Side-chain swaps in a minibinder against UPF0234 protein LuPra_03133

The target was the bacterial UPF0234 protein LuPra_03133, or possibly one domain of it.

Target sequence: MAAAASFDITSTVDLQEVDNAVNQAQKEIGQRFDFKGAHIEIDFDKAKSTITLLADDDYKLSAVWEVLQGKMFKRGVPIKNMKLGDKEMAAGSAVRRVVSLQQGIPTEAAKAIVKFLKDEGLKKVQATIQAEQVRVTSNSKDELQEAMKRLRGHDFGIELMFGNYRS

Starting minibinder: SRLERILRLVRENARDEEVRQAFIERVKEYYARVAREATTDNERLYFGSQRDFILRALEAAIEHGVPHAPAQNRAVVDIFSEVLANQ

A model of the two together, with the target as the first chain:
């Protein structure tokens, strides 16, 4: 009770697993009969944390997206952090959509986490926004564990990951 | 593949609106159950996306005979087999 304990809340996408999933999706699409002759592109830009999907119609684009999500799901990539952007028309009547991979906790979600913990009435718990993460500290280990439990049960629009435990 | 055979049978029965609606209803029922049984947000989001794609793929298969993604083949095959058996 006298010493403070803490944990960090993060939200990260493992870009190596994304790359692996994209490669698996490209391989499946290249082998499937229903994509034969189709103009399909999946372009992972690791530096921008984006995946560009291009297909020659809306149906094929949705099929590509489903394949990609399946590979991501099986590899444990958080689907909640994959933000499918609006449809854009491309040359030759092709359609394009950009998937943004949310890295880190955005400011609005971080503020929502801090407010959520205050509203839960855990008076010995403090939350501090630190760049793209939130640190939760308490001198009560019971309240710290309760905070984590309640955070796991609430949807903040991103996948929350808990770690860096200190006591 | 078994999925390709099932999709061909669906296409052959596509003019029967009652059969078509039975497929749609059973897909929705299956994924409603899967969503209730899900324990993570990743599962809920992925299975919701699967449902939406399968319903779109059903329409495309009726028009073009296009098989859909292998990842959900067993569930779709089981659903379609059940609907056809009850005709």
């Amino acid at each position: 009770m006298a010493a403070a304990a803490s944990f960090d809340i993060t939200s990260t996408v493992d870009l190596q697993e994304v790359d692996n999933a994209v490669n698996q999706a490209q391989k499946e699409i290249g082998q499937r009969f229903d994509f034969k002759g189709a103009h399909i592109e999946i372009d992972f830009d690791k530096a921008k944390s984006t995946i560009t999907l291009l297909a020659d119609d809306d149906y094929k684009l949705s099929a590509v997206w489903e394949v990609l999500q399946g590979k991501m799901f099986k590899r444990g990539v958080p689907i909640k952090n994959m933000k499918l952007g609006d449809k854009e028309m491309a040359a030759g009547s092709a359609v394009r959509r950009v998937v943004s991979l949310q890295q880190g906790i955005p400011t609005e979600a971080a503020k929502a986490i801090v407010k959520f913990l205050k509203d839960e009435g855990l008076k010995k718990v403090q939350a501090t926004i630190q760049a793209e993460q939130v640190r939760v500290t308490s001198n009560s280990k019971d309240e710290l564990q309760e905070a984590m439990k309640r955070l796991r049960g609430h949807d903040f629009g991103i996948e929350l990951m808990f770690g860096n435990y200190r006591s | 593949s078994r999925l390709e055979r099932i999709l061909r049978l669906v296409r052959e029965n596509a003019r029967d609106e009652e059969v078509r609606q039975a497929f749609i209803e059973r897909v929705k029922e299956y994924y409603a159950r899967v969503a209730r049984e899900a324990t993570t947000d990743n599962e809920r989001l992925y299975f919701g996306s699967q449902r939406d794609f399968i319903l779109r793929a059903l329409e495309a298969a009726i028009e073009h005979g296009v098989p859909h993604a292998p990842a959900q083949n067993r569930a779709v095959v089981d659903i379609f087999s059940e609907v056809l058996a009850n005709q």

Every structure and binding outcome here came from prediction, and none was measured.

Trial 1 was Phe53→Tyr, in the binder's third helix. The substitution was predicted to be neutral with respect to affinity for the target. Phe53 had rested against the target's Tyr59, Ser62, Ala63 and Glu66. Tyrosine, the same ring with an added hydroxyl, held on to Ser62, Ala63 and Glu66 but let go of Tyr59. The starting design remained the running best.

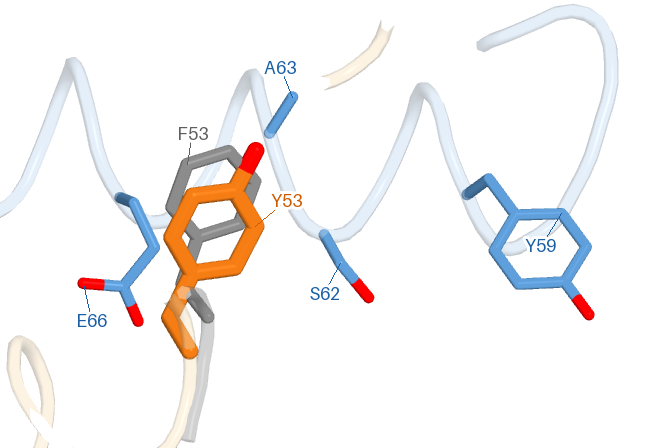
Phe53→Tyr beside the target's Tyr59, Ser62, Ala63 and Glu66, with the old side chain in gray, the new one in orange and target residues in blue. Only one of the repeated predictions is pictured each time, with dashes for its possible hydrogen bonds; a bond that most other predictions lack is treated as absent in the text.

Trial 2 was Ala71→Gly, in a binder loop. With this swap, the modelled complex stayed about as stable as before. Glycine removes a methyl group and frees the backbone, but neither residue made steady contact with the target, so there was apparently little at stake. The swap was not kept.

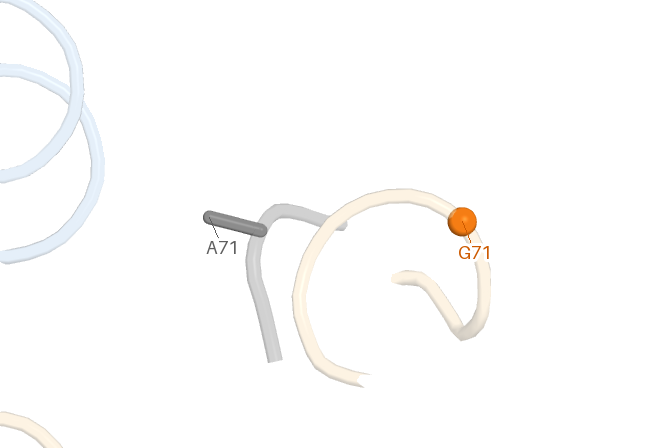
Ala71→Gly, with the old binder overlaid on the new pose and no target residue near enough to draw.

Trial 3 was His64→Glu, also in a binder loop. The short version: likely better binding, by prediction. Neither histidine nor glutamate had a lasting contact with the target, and the gains appeared elsewhere. The binder's Glu4 met the target's Phe33, while the binder's His68 settled against the target's Asp34 and hydrogen-bonded to its backbone. The new negative charge may have altered how the loop sat, though the contacts did not show how. This design became the running best.

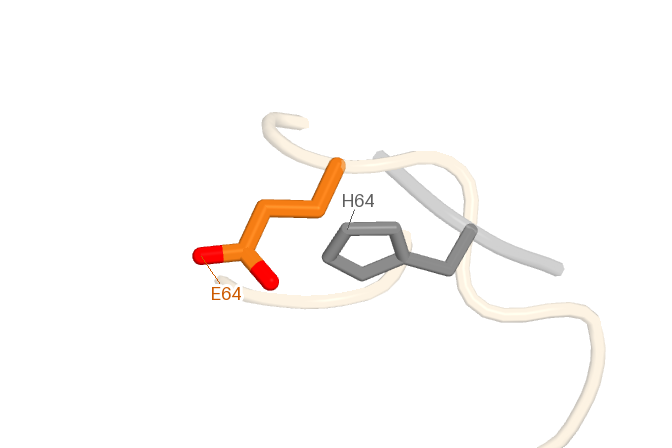
His64→Glu, with the old binder overlaid on the new pose and no target residue within drawing range.

Trial 4 repeated Phe53→Tyr, now with Glu64 in place. For this variant, predicted affinity relative to the running best fell. The ring again kept the target's Ser62, Ala63 and Glu66 and lost Tyr59, and a backbone hydrogen bond between the binder's His68 and that same Tyr59 also disappeared. A hydroxyl is costly to bury without a partner, which may have made tyrosine a less comfortable fit here. Phe53 stayed.

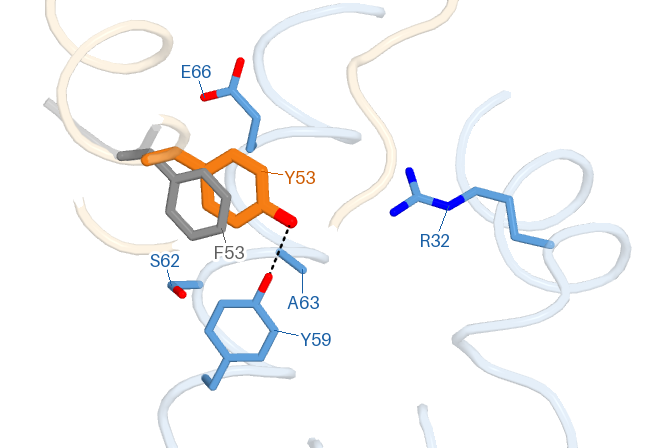
Phe53→Tyr with the target's Arg32, Tyr59, Ser62, Ala63 and Glu66.

Trial 5 was Tyr46→Ser, in the third helix. The swap made the binder bind far worse in the model. Tyr46 had lain across the target's Gln69, Gly70, Phe73 and Ile79, whereas the serine variant could not be placed on the target with confidence. Glycine leaves an open spot on a helix surface that a flat ring can cover, and serine was presumably much too short to cover it or reach the hydrophobic residues nearby. The swap was dropped.

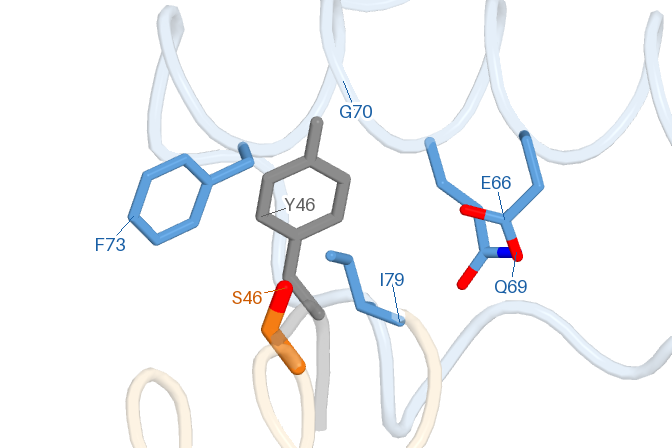
Tyr46→Ser, overlaid on the earlier design's pose, with the target's Glu66, Gln69, Gly70, Phe73 and Ile79.

Trial 6 combined Glu43→Lys and Phe53→Leu, both in the third helix. The substitutions greatly reduced predicted affinity for the target. Lys43 touched the target's Phe73 as the glutamate had, but Leu53 left Tyr59, Ser62 and Ala63 and lay against Trp65 and Glu66. The binder shifted as a whole. Its Arg2 gained a salt bridge to the target's Glu66 and its Leu3 reached Ala63, but its Asp41 lost a salt bridge to Lys80, and its Glu4 left Phe33 and came near the like-charged Asp34. Either the charge reversal or the missing ring could have been responsible, and neither swap was kept.

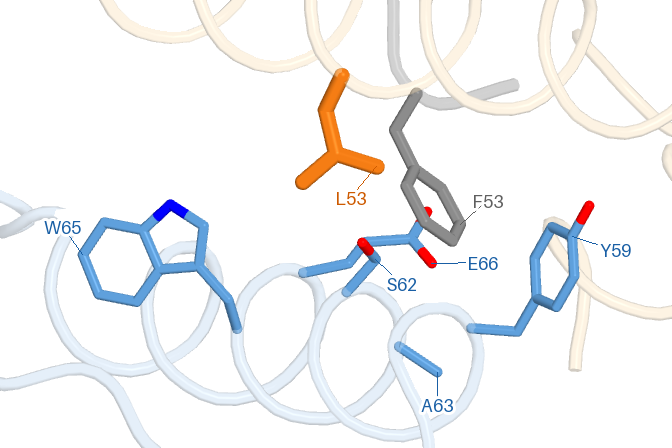
Phe53→Leu with the target's Tyr59, Ser62, Ala63, Trp65 and Glu66.

Trial 7 was Tyr46→Trp. Owing to this swap, the modelled complex weakened. Tryptophan retained the tyrosine's contacts with the target's Gln69, Gly70, Phe73 and Ile79 and also reached Glu66. However, the neighbouring binder residue Phe47 came away from Phe73, and the binder's Glu4 came away from Phe33. The larger ring seemed to fill the site at some cost to the fit around it. Tyr46 stayed.

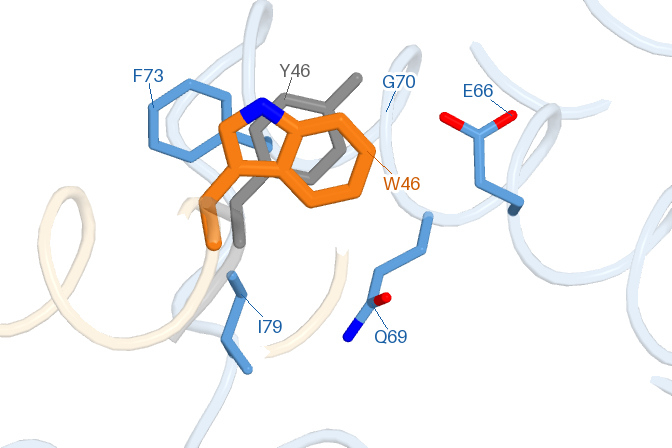
Tyr46→Trp with the target's Glu66, Gln69, Gly70, Phe73 and Ile79.

Trial 8 was Tyr46→Glu. The computed verdict: likely much worse binding. As with serine, no reliable binding pose emerged. Glutamate has more reach, but it offered no ring and would have brought a negative charge close to the target's hydrophobic Phe73 and Ile79 and acidic Glu66, probably a poor match for all of them. The running best was unchanged.

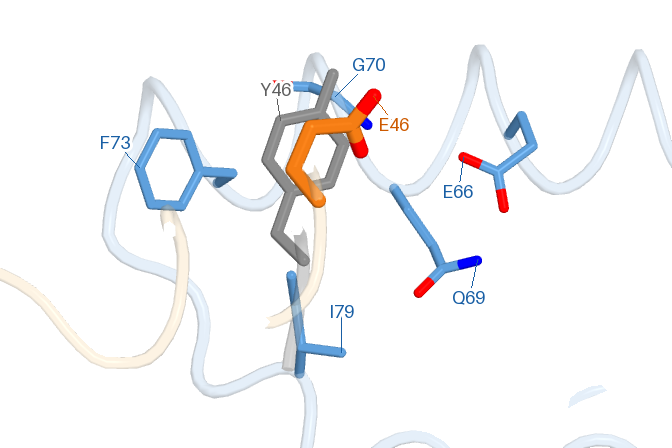
Tyr46→Glu, overlaid on the earlier design's pose, with the target's Glu66, Gln69, Gly70, Phe73 and Ile79.

Trial 9 was Leu45→Phe, in the third helix. For this variant, predicted affinity fell below that of the running best. Phenylalanine leaned on the target's Ile79 and Lys80 just as leucine had, finding no new partner. Meanwhile the binder lost its hydrogen bonds from Ser49 to the target's Glu66 and from His68 to the Asp34 backbone, along with the contact between its Glu4 and Phe33. The extra bulk may have nudged the binder out of position. Leu45 stayed.

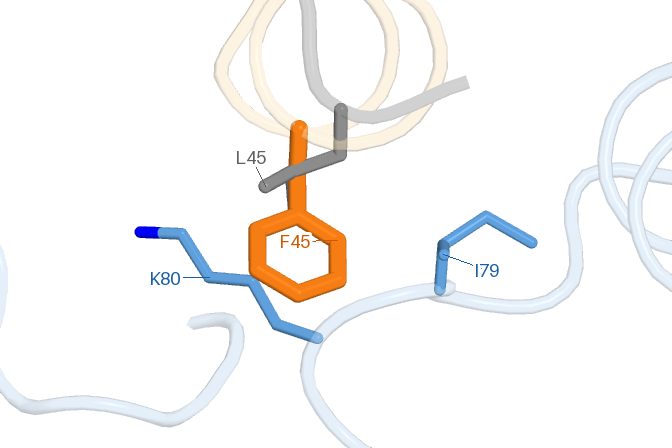
Leu45→Phe with the target's Ile79 and Lys80.

Trial 10 combined Ser1→Tyr, at the binder's N-terminus, with Tyr46→Met. The pair made the binder's predicted binding far worse, and its position on the target became uncertain. Ser1 had made no steady contact, whereas Tyr46 had covered the target's Gln69, Gly70, Phe73 and Ile79. Given the serine and glutamate results, loss of that ring was the likelier cause, hinting that a flexible hydrophobic chain was not enough, although the swaps were not separated. Both were dropped.

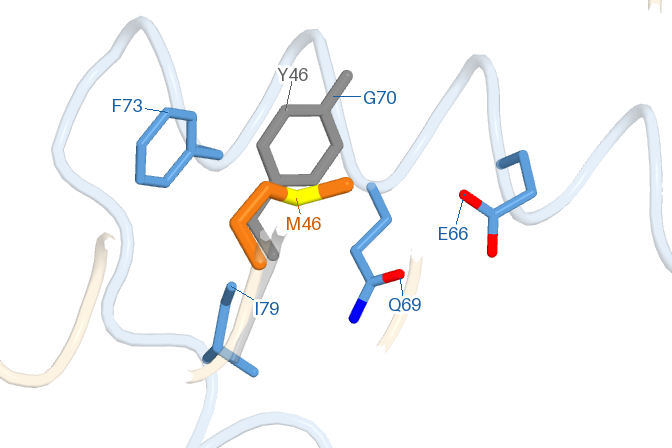
Tyr46→Met with the target's Glu66, Gln69, Gly70, Phe73 and Ile79.

Trial 11 combined Asp41→Glu and Asn42→Gln, lengthening adjacent side chains in the third helix by one methylene each. The substitutions reduced predicted affinity for the target. Glu41 kept the salt bridge to the target's Lys80, but sat near the like-charged Asp155 where Asp41 had been near Glu159. Gln42, like Asn42, nestled against the target's Phe73, Pro78 and Ile79 and hydrogen-bonded to the backbone of Val77 and Ile79. Elsewhere the binder's Tyr46 lost Gln69, its Phe47 lost Phe73 and its Glu4 lost Phe33. Longer side chains holding the same partners may have displaced the helix a little. Neither was carried forward.

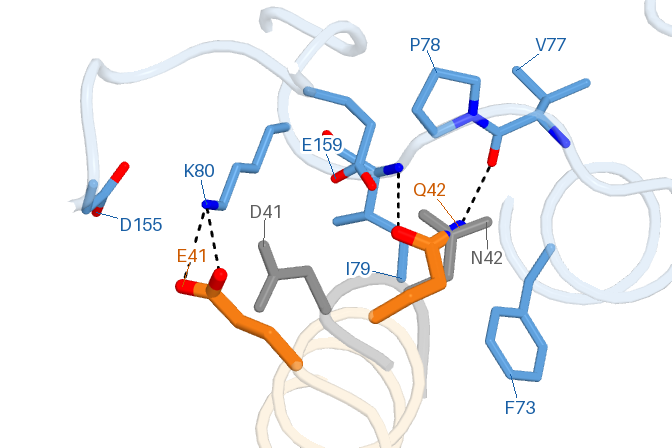
Asp41→Glu and Asn42→Gln with the target's Phe73, Val77, Pro78, Ile79, Lys80, Asp155 and Glu159.

Trial 12 combined the loop swap Ala71→Gly with Ala75→Ser in the binder's fourth helix. Owing to the pair, the modelled complex strengthened. Neither position touched the target steadily before or after, but the binder moved. Its His68 gave up its contacts with the target's Asp34 and Tyr59, while in its first helix Glu4 reached the target's Arg32, and Leu7 and Arg8 closed against Phe33. Covering that aromatic side chain plausibly outweighed the lost loop contacts. Gly71 alone had been neutral on the starting design and Ser75 was not tried alone, so the credit belonged to the pair. Both joined Glu64 in the running best.

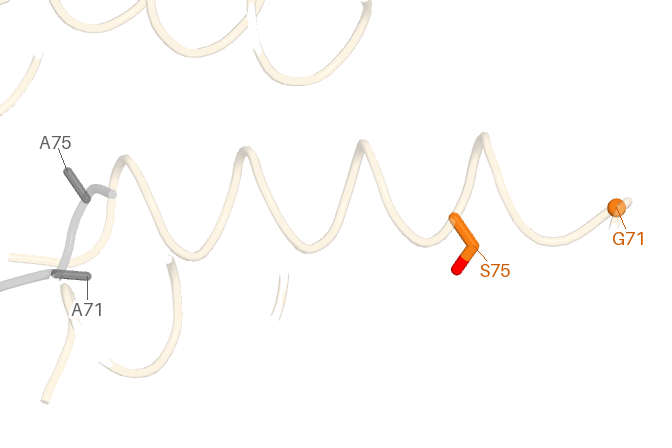
Ala71→Gly and Ala75→Ser, with the old binder overlaid on the new pose and no target residue close enough to show.

Trial 13 combined Asp16→Ser, in a binder loop, with Asn42→Gln. In short, the prediction was much worse binding. Position 16 had no steady target contact in either form, and Gln42 again preserved the asparagine's contacts and hydrogen bonds. Yet the pose changed, and the binder's Glu4, Leu7 and Arg8 all left the target's Phe33. Losing that patch may explain the drop, but it could not be assigned to either swap. Both were discarded.

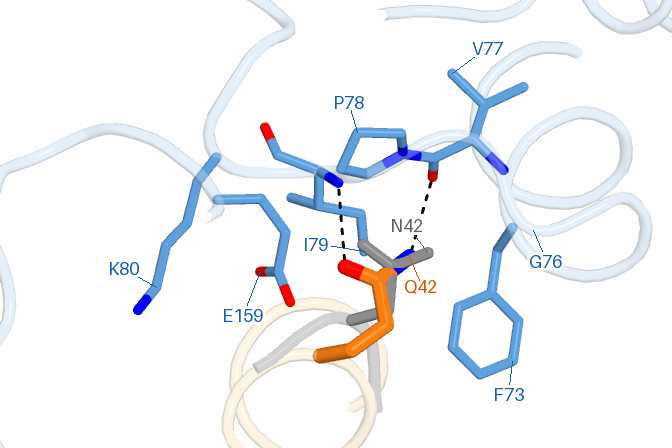
Asn42→Gln with the target's Phe73, Gly76, Val77, Pro78, Ile79, Lys80 and Glu159.

Trial 14 was Asn42→Gln alone. For this variant, predicted affinity relative to the running best fell, though less steeply than with Ser16 present. Glutamine still touched the target's Phe73, Pro78 and Ile79 and bonded to the backbone of Val77 and Ile79, but the binder's Tyr46 slipped off Gln69 and its Leu7 off Phe33. With the swap isolated, the likely reading was that asparagine's shorter reach set a better spacing between the proteins. Asn42 stayed.

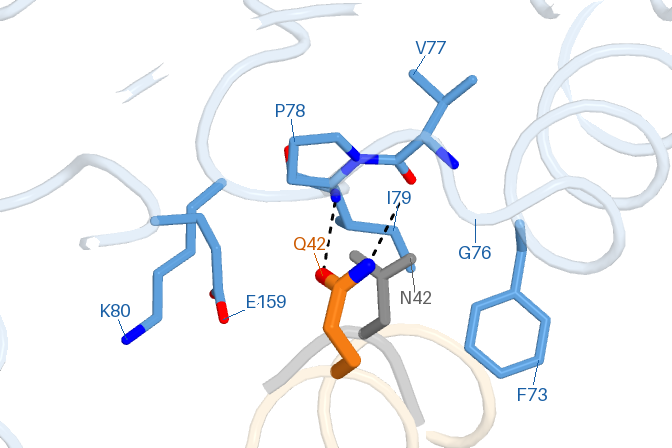
Asn42→Gln as a single swap, with the target's Phe73, Gly76, Val77, Pro78, Ile79, Lys80 and Glu159.

Trial 15 returned to Phe53→Tyr, now with Glu64, Gly71 and Ser75 present. The swap made the binder bind far worse in the model. This time tyrosine kept all of the phenylalanine's partners, the target's Tyr59, Ser62, Ala63 and Glu66, and the only loss was between the binder's Leu7 and the target's Phe33. The contacts did not explain so large a drop. The same swap had now been neutral, worse and far worse, so its cost evidently depended on the rest of the binder. Phe53 stayed.

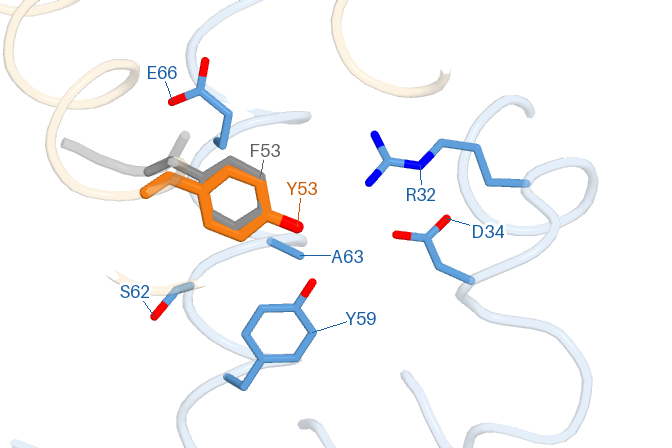
Phe53→Tyr with the target's Arg32, Asp34, Tyr59, Ser62, Ala63 and Glu66.

Trial 16 was Leu3→Met, in the first helix. The substitution enhanced predicted affinity for the target. Both side chains only grazed the target's Arg32 and Glu66. The binder's Arg56 gained a contact with Ser62, while its Phe47 left Phe73, its Gln50 left Glu66 and its Ser49 lost a hydrogen bond to Glu66. Unbranched methionine may have settled more easily at the rim of the interface, but the contacts offered no clear reason for the gain. Met3 was kept.

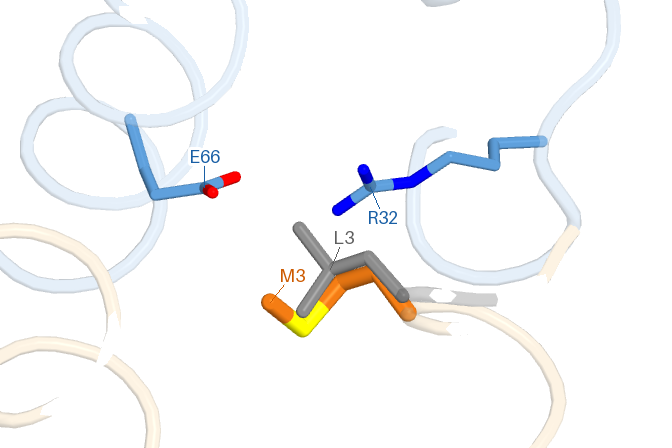
Leu3→Met with the target's Arg32 and Glu66.

The best design overall carried Leu3→Met, His64→Glu, Ala71→Gly and Ala75→Ser. It was predicted to bind far better than the starting design, with a confidently modelled interface.

Final minibinder: SRMERILRLVRENARDEEVRQAFIERVKEYYARVAREATTDNERLYFGSQRDFILRALEAAIEEGVPHAPGQNRSVVDIFSEVLANQ

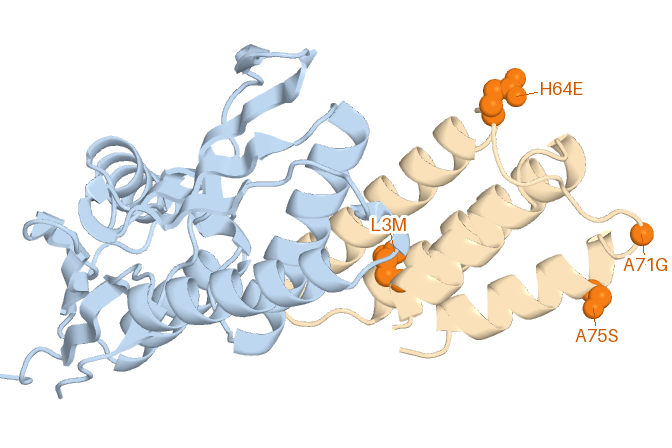
The whole final complex, with the target in pale blue, the binder in pale orange and the side chains that differ from the start as orange spheres.

Against this target, the predictions favored an interface carried by the binder's third helix. They preferred tyrosine at position 46, covering the target's Gln69, Gly70, Phe73 and Ile79 and, in the final model, hydrogen-bonding to Glu66. They favored phenylalanine at 53 against the target's Tyr59, Ser62, Ala63 and Glu66, a short amide at 42 for the backbone of Val77 and Ile79, and leucine at 45 beside Ile79 and Lys80. The binder's Asp41 supplied a salt bridge to Lys80, its Ser49 a hydrogen bond to Gln69, and its Arg56, Ala57 and Ala60 a surface for Tyr59, though none of these was varied alone. The final model also gathered the first helix's Glu4, Leu7, Arg8 and Arg11 around the target's Phe33, a patch that often loosened in designs with weaker predicted binding.

The predictions disfavored a small, charged or bulkier residue at binder position 46, a hydroxyl on the ring at 53, and added length or bulk at 42 and 45. No swap at a core contact improved them. They favored leaving that core intact and adjusting positions at or beyond its rim, judging each swap by how the whole binder then sat on the target.